A tryptophan near the end of a helical stretch was the most distinctive residue of this site, a broad aromatic side chain among lysine, arginine and glutamates. It belonged to the target, an anti-sigma factor antagonist from a Hydrogenedentes bacterium, and the binder was a nanobody. All the structures described here were computed, and every statement about binding is likewise a prediction with no measurement behind it.

Target sequence: MSDKPLVSFDVRGAITVGQIEAGSVLDAMNVSQFGAQVGDYVKRNPGLRLLLDFGRVEYLSSAVLTELLRINQACKADGGDLKLCSLNKDIAKVFEITNLDKLFTIYSAPADEAVIKYARSLTIEAEETAWSHVQKDV

Starting nanobody, numbered sequentially along the chain rather than by an antibody scheme: QVQLVESGGGLVQAEGSLRLSCLVSGDISSFDYLGWYRQAPGKQREFVARIMDEGDIKYADSVRGRFTISKDNSKKTLYLQMGSLQPEDTAVYYCRLIGPRDYWGQGTQVTVSS

Co-folded model of the target and the binder:
């Protein structure tokens, strides 16, 4: 029955890519299953650095935006992070109009390039933390 | 080769303001990380502020609310607007840009008198 996942996960070093496989439409009909699959993965993987790839998604509904916010909170609560990539122009405009582009880091690049940028950001953030701790002790 | 040149430093009284500039000889939009660091005499270099991943801005706790980082791609310049300056902000300020390579500027002196 539900033998095909809506999201497939591919571990790429420190970054996990979630390829959305729900077909071209992510809406109220599949949002509960989408949220459950991603949420369960996040729960099983504390500190998850998740990159969701929207390359196959042509349309999403407001219910999905709400679910993305919940996933974002879950990732950050476990010390991880959520970033997005490959939004088409229509979806990117929805994020812009709703100001969701201020809440998420969204790479305009495809997943392979976005993974490189995400991994670099993690290296930089680790260095920033090290610098801050040293400064406070002096 | 990319070169970074800081300017805008100088002597200023406490509670004063300065704007630092970092001019980039290359295309600034090709860098994933654009940041400011500082080093006071006898201390280690410390993080101040940065822009990462097309707009993710972070500040050190000591400067949050007083300093503003920004960039202008057309002018190939990274900025640090520093307000409400205090003597403990006295340092050499460095810009840093990271993409495929990690580049540092030569630094500009900021001195805040009490």

In the starting model, the nanobody's framework residues Tyr37, Arg45 and Trp104 packed against that tryptophan, Trp131. Its three CDR loops met the neighboring helical surface, where the target's hydrophobic Ile124 lay between the basic Lys117 and Arg120 and the acidic Glu125, Glu127 and Glu128. Each step altered the best design so far and was compared with it.

The first step, p.Arg50Leu in CDR2, lowered predicted affinity sharply. Arg50 had formed salt bridges with the target's Glu125 and Glu128, and the variant could not be placed on the target reliably. Leucine is shorter and uncharged, so it probably left those carboxylates without a partner.

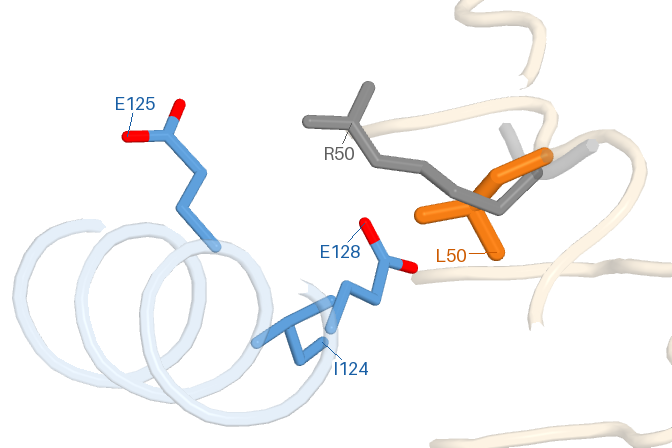
Close-up of p.Arg50Leu with Ile124, Glu125 and Glu128, showing the old side chain in gray, the new one in orange and target residues in blue. Here and below, any dashes link polar atoms that lie close in one sampled model; some don't hold up in repeat predictions, and the text doesn't count them.

With p.Gly99Glu in CDR3, predicted affinity fell. Gly99 had hydrogen-bonded through its backbone to the target's Arg120. A glutamate might seem a natural partner for arginine, but no dependable pose emerged; adding a side chain may have disturbed the loop.

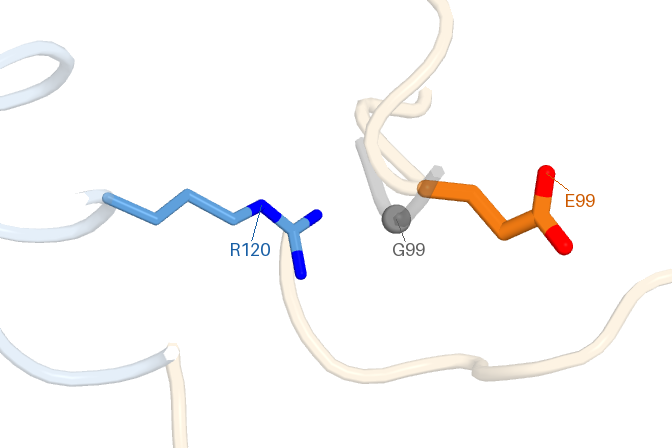
The p.Gly99Glu substitution beside the target's Arg120.

The CDR2 substitution p.Met52Ile brought a fall in predicted affinity. Met52 had lain against the target's Ser121, Ile124 and Glu125, whereas the variant's placement was uncertain. Isoleucine branches close to the backbone and may have been harder to accommodate than flexible methionine. The starting design stayed in place.

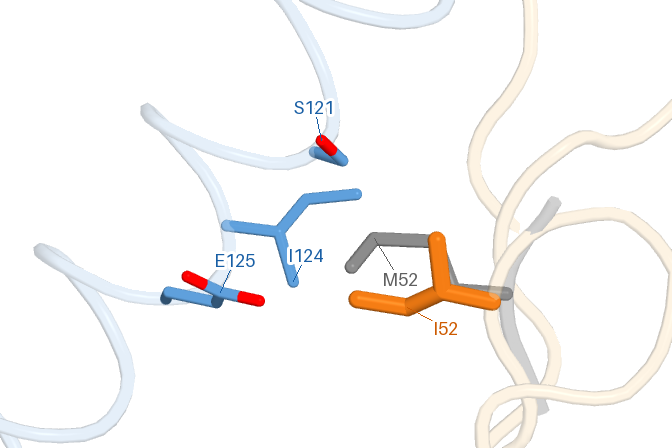
Close-up of p.Met52Ile with the target's Ser121, Ile124 and Glu125.

Next came p.Tyr33Met in CDR1, and predicted affinity rose. Both side chains packed against the target's Ile124, but the pose shifted. The nanobody's Asp53 exchanged its links to Lys83 and Tyr107 for a salt bridge with Lys117, its Glu54 settled against Thr105 and Tyr107, and its Met52 left Glu125. Replacing a rigid ring with a pliable chain plausibly allowed a better seating. This became the best design so far.

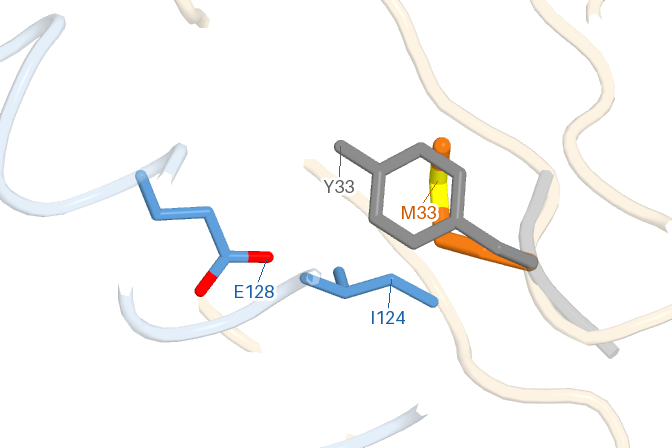
The p.Tyr33Met substitution with the target's Ile124 and Glu128.

On that background, p.Arg50Tyr made predicted affinity drop steeply. Arg50 had still packed against the target's Glu128 and paired with its charge, and with tyrosine the complex could not be modelled with confidence. Bulk and a hydroxyl group apparently could not replace a positive charge.

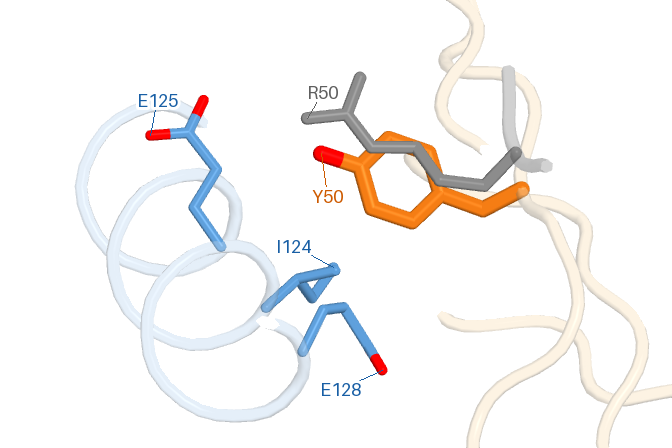
Close-up of p.Arg50Tyr with the target's Ile124, Glu125 and Glu128.

After p.Gly99Thr, predicted affinity held about level. In the shifted pose Gly99 had no consistent contact with the target, and threonine only grazed Arg120, so there seemed little to lose or gain. Glycine was retained.

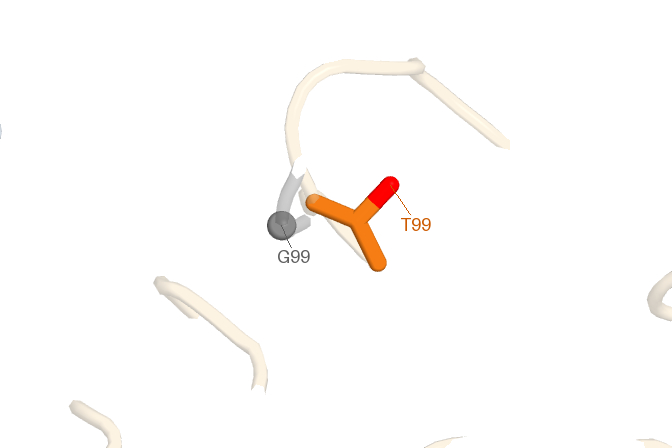
The p.Gly99Thr substitution, with no target residue near enough to be drawn.

The step p.Arg96Tyr, in CDR3, sent predicted affinity far down. Arg96 had formed a salt bridge with the target's Glu127, which neutral tyrosine could not reproduce. The variant had no trustworthy pose, suggesting that this pairing helped anchor the nanobody.

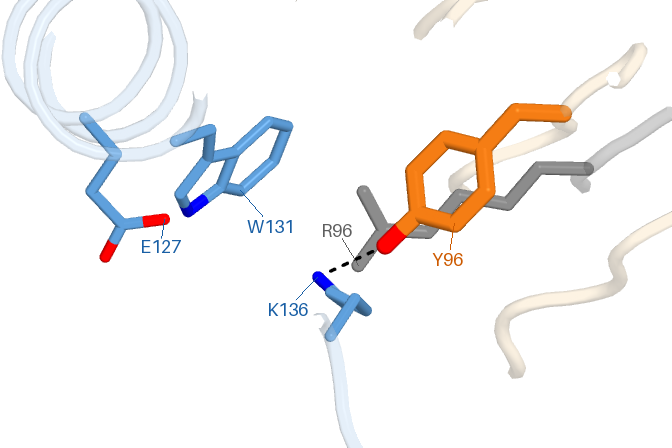
Close-up of p.Arg96Tyr with the target's Glu127, Trp131 and Lys136.

The substitution p.Met52Ala raised predicted affinity. Met52 had touched the target's Ser121 and Ile124, while alanine made no steady contact. Elsewhere, the nanobody's Met33 reached Ser121 and its Tyr37 packed against and hydrogen-bonded to Glu128, although the Asp53 bridge to Lys117 and the Lys58 bridge to Glu128 were lost. Removing bulk may have let neighbors fit more closely, which would also accord with the isoleucine result. Ala52 joined Met33 in the best design so far.

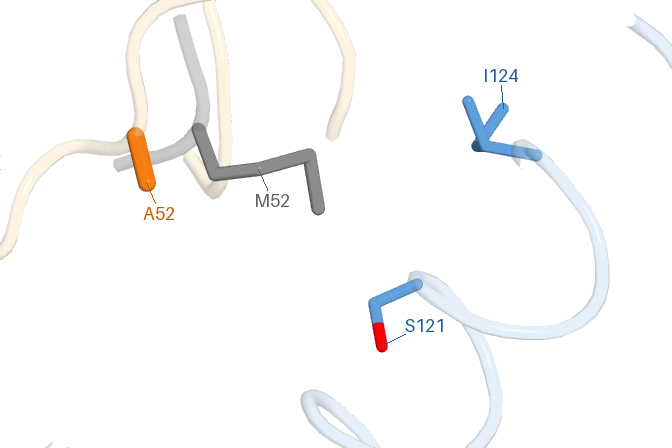
The p.Met52Ala substitution with the target's Ser121 and Ile124.

With p.Ile98Leu in CDR3, predicted affinity fell a long way. Ile98 had rested on the target's Arg120 and Ile124, and the leucine variant found no clear position. These residues are isomers that differ in where they branch, so shape seemed to matter beyond hydrophobicity.

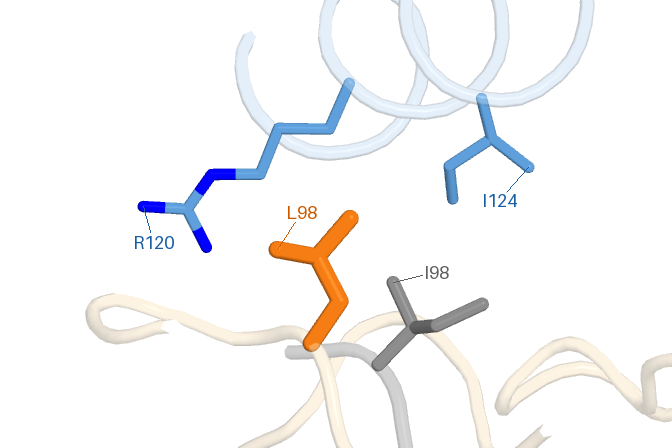
Close-up of p.Ile98Leu with the target's Arg120 and Ile124.

When p.Gly99Thr was tried on the design carrying Ala52, predicted affinity fell sharply. Here the backbone of Gly99 was again hydrogen-bonded to the target's Arg120, and threonine left the pose unresolved. A substitution tolerated earlier had become costly, perhaps because the loop now lay against the target with little spare room.

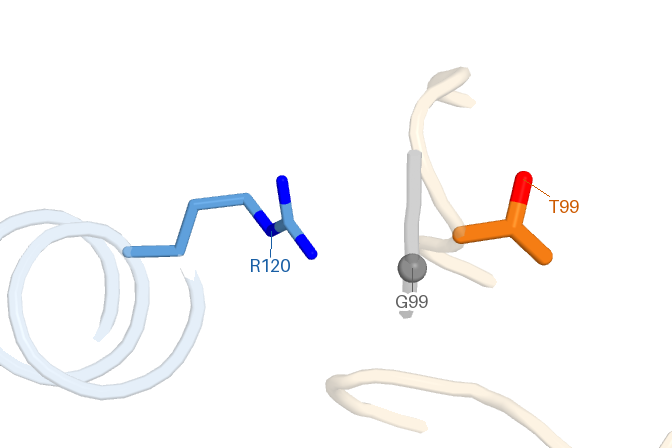
The p.Gly99Thr substitution beside the target's Arg120.

For p.Arg50Asp, the result was a large fall in predicted affinity. Arg50 now lay on the target's Ile124 while bridging to Glu128. The variant gave no reliable complex; aspartate removed the positive charge and presumably also repelled the nearby glutamates.

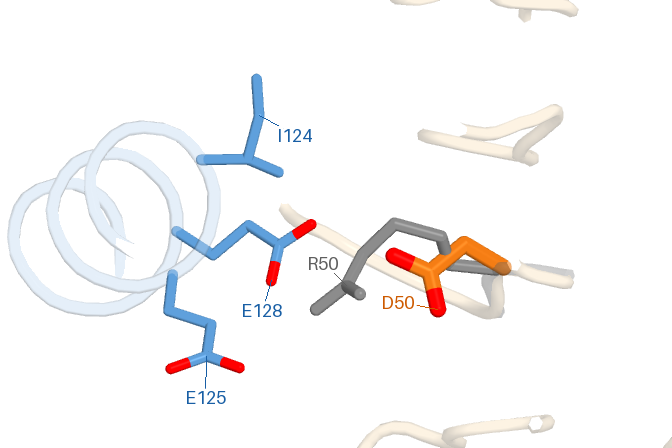
Close-up of p.Arg50Asp, laid onto the earlier design's pose, with the target's Ile124, Glu125 and Glu128.

The step p.Met33Phe lowered predicted affinity. Methionine had packed against both Ser121 and Ile124 of the target, but phenylalanine kept only Ser121. Taken with the original tyrosine, this suggested that a flexible chain suited the spot better than an aromatic ring. Met33 remained.

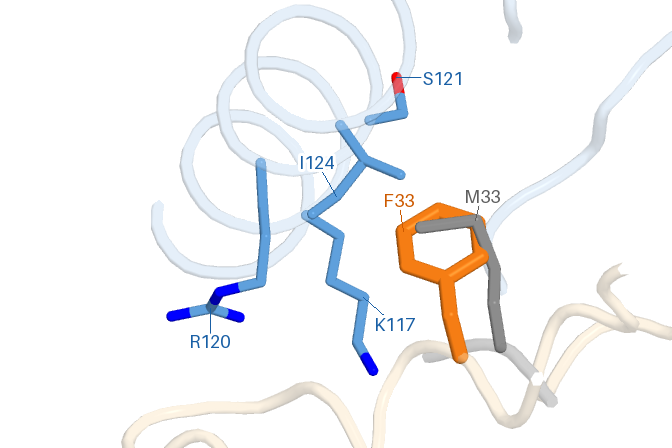
The p.Met33Phe substitution with the target's Lys117, Arg120, Ser121 and Ile124.

Under p.Ile98Val, predicted affinity declined steeply. Valine, one carbon smaller, kept the target's Ile124 but lost Arg120. The nanobody's Met33 also left Ser121, and its Tyr37 left Glu128. Renewed salt bridges from Arg50 to Glu125 and from Lys58 to Glu128 did not compensate. Together with leucine, this implied a need for both the reach and the branching of isoleucine.

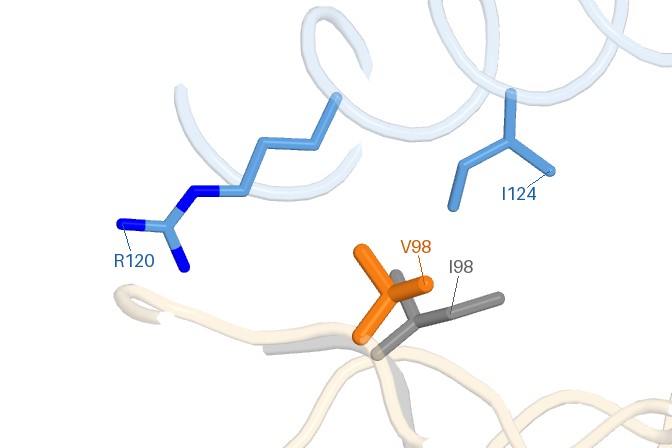
Close-up of p.Ile98Val with the target's Arg120 and Ile124.

In CDR1, p.Asp32Pro caused a large drop in predicted affinity. Asp32 had packed against and formed salt bridges with the target's Lys117 and Arg120, and the variant's position was indeterminate. Proline both removes the charge and constrains the backbone, so either effect could have been responsible.

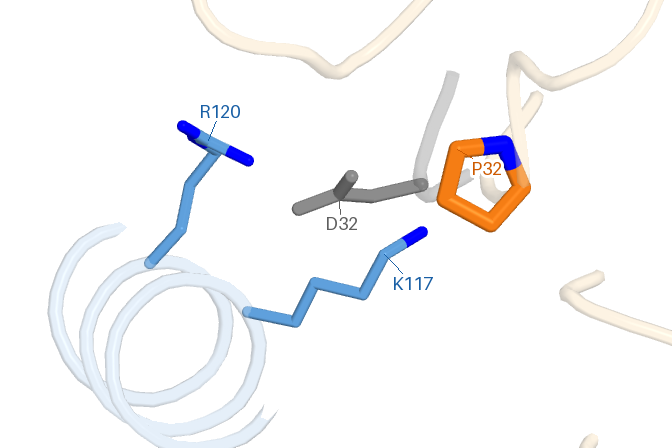
The p.Asp32Pro substitution, laid onto the earlier design's pose, with the target's Lys117 and Arg120.

With p.Arg50Gln, predicted affinity dropped far below that of the best design so far. No credible pose replaced the one in which Arg50 met the target's Ile124 and Glu128. Glutamine can hydrogen-bond, but like leucine, tyrosine and aspartate it lacks the long, positively charged arm that this position appeared to need.

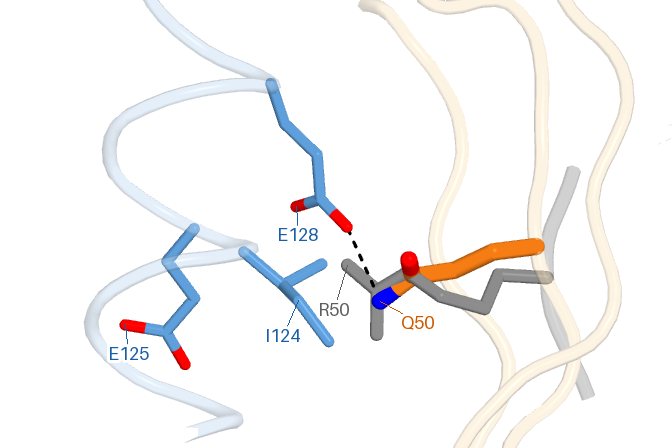
Close-up of p.Arg50Gln with the target's Ile124, Glu125 and Glu128.

The substitution p.Gly99Glu, now made alongside Met33 and Ala52, lowered predicted affinity greatly. The variant could not be docked convincingly, whereas glycine had offered its backbone to the target's Arg120. Whenever that hydrogen bond was present, each side chain tried here was unfavorable, possibly through crowding or a change in loop shape.

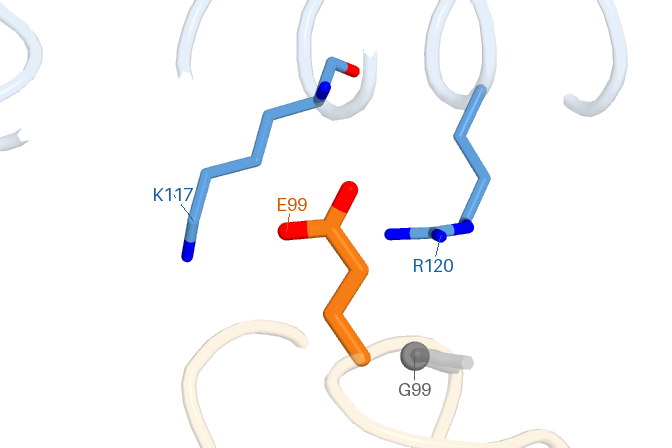
The p.Gly99Glu substitution, laid onto the earlier design's pose, with the target's Lys117 and Arg120.

After p.Arg96Gln, predicted affinity plunged. Arg96 had been paired with the target's Glu127, and the variant had no well-defined binding mode. Neither glutamine nor tyrosine had stood in for it, pointing to charge and reach as the likely requirements.

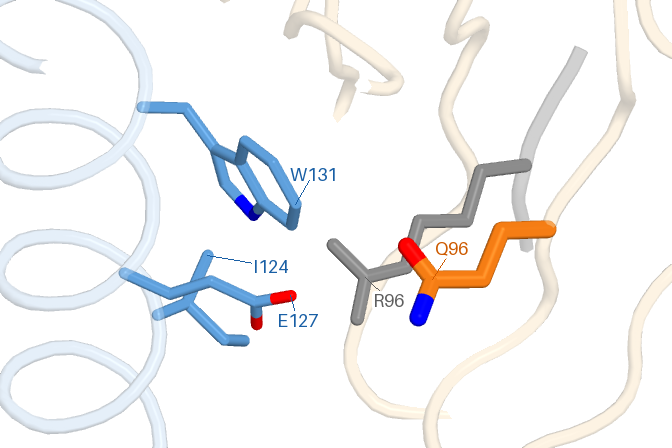
Close-up of p.Arg96Gln with the target's Ile124, Glu127 and Trp131.

The CDR2 substitution p.Glu54Thr produced a rise in predicted affinity. Like glutamate, threonine packed against Thr105 and Tyr107 in a loop of the target. The nanobody's Met33 gained contact with Arg120, and Asp53 took over from Asp32 in pairing with Lys117. A compact, neutral side chain may have suited this uncharged patch better, although the contacts alone did not settle the reason. Thr54 was kept.

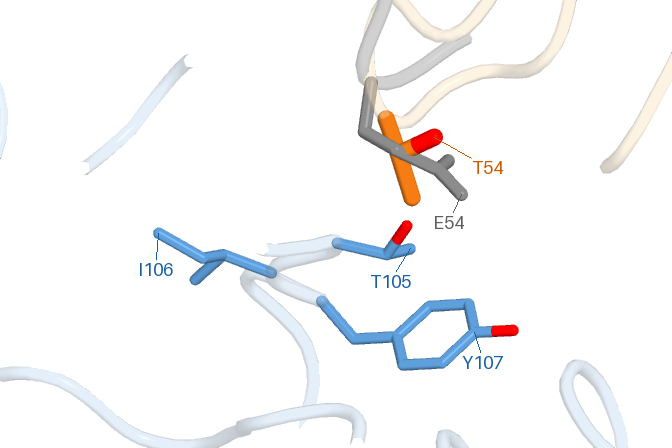
The p.Glu54Thr substitution with the target's Thr105, Ile106 and Tyr107.

The best design overall was therefore p.Tyr33Met + p.Met52Ala + p.Glu54Thr. Its predicted affinity was far above that of the starting nanobody, and its interface was modelled with confidence.

Final sequence: QVQLVESGGGLVQAEGSLRLSCLVSGDISSFDMLGWYRQAPGKQREFVARIADTGDIKYADSVRGRFTISKDNSKKTLYLQMGSLQPEDTAVYYCRLIGPRDYWGQGTQVTVSS

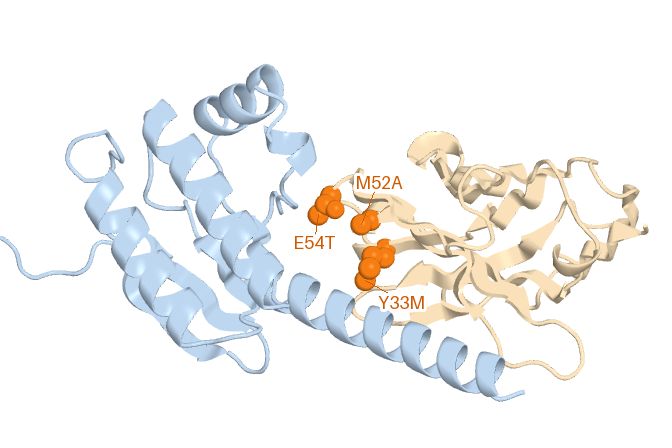
The whole final complex, with the target in pale blue, the nanobody in pale orange and the side chains that differ from the start as orange spheres.

The predictions favored a binder that matched the target's charges on either side of a closely fitted hydrophobic center. On the acidic side, that meant arginines at nanobody positions 50 and 96, facing Glu128 and Glu127. On the basic side, Asp32 paired with Arg120 and Asp53 with Lys117, while a glycine at 99 presented its backbone to Arg120. Around the target's Ile124, the preferred residues were isoleucine at 98 and flexible methionine at 33, with a small alanine nearby at 52; threonine at 54 suited Thr105 and Tyr107. Framework residues Tyr37, Gln44, Arg45 and Trp104 covered Trp131, and Phe47 lay on Glu128, though none of these was varied.

The changes to avoid, by these predictions, were neutral or acidic replacements for the arginines at 50 and 96, proline at 32, aromatic rings at 33, bulk at 52, a side chain at 99 when that loop met the target, and even seemingly conservative exchanges for Ile98.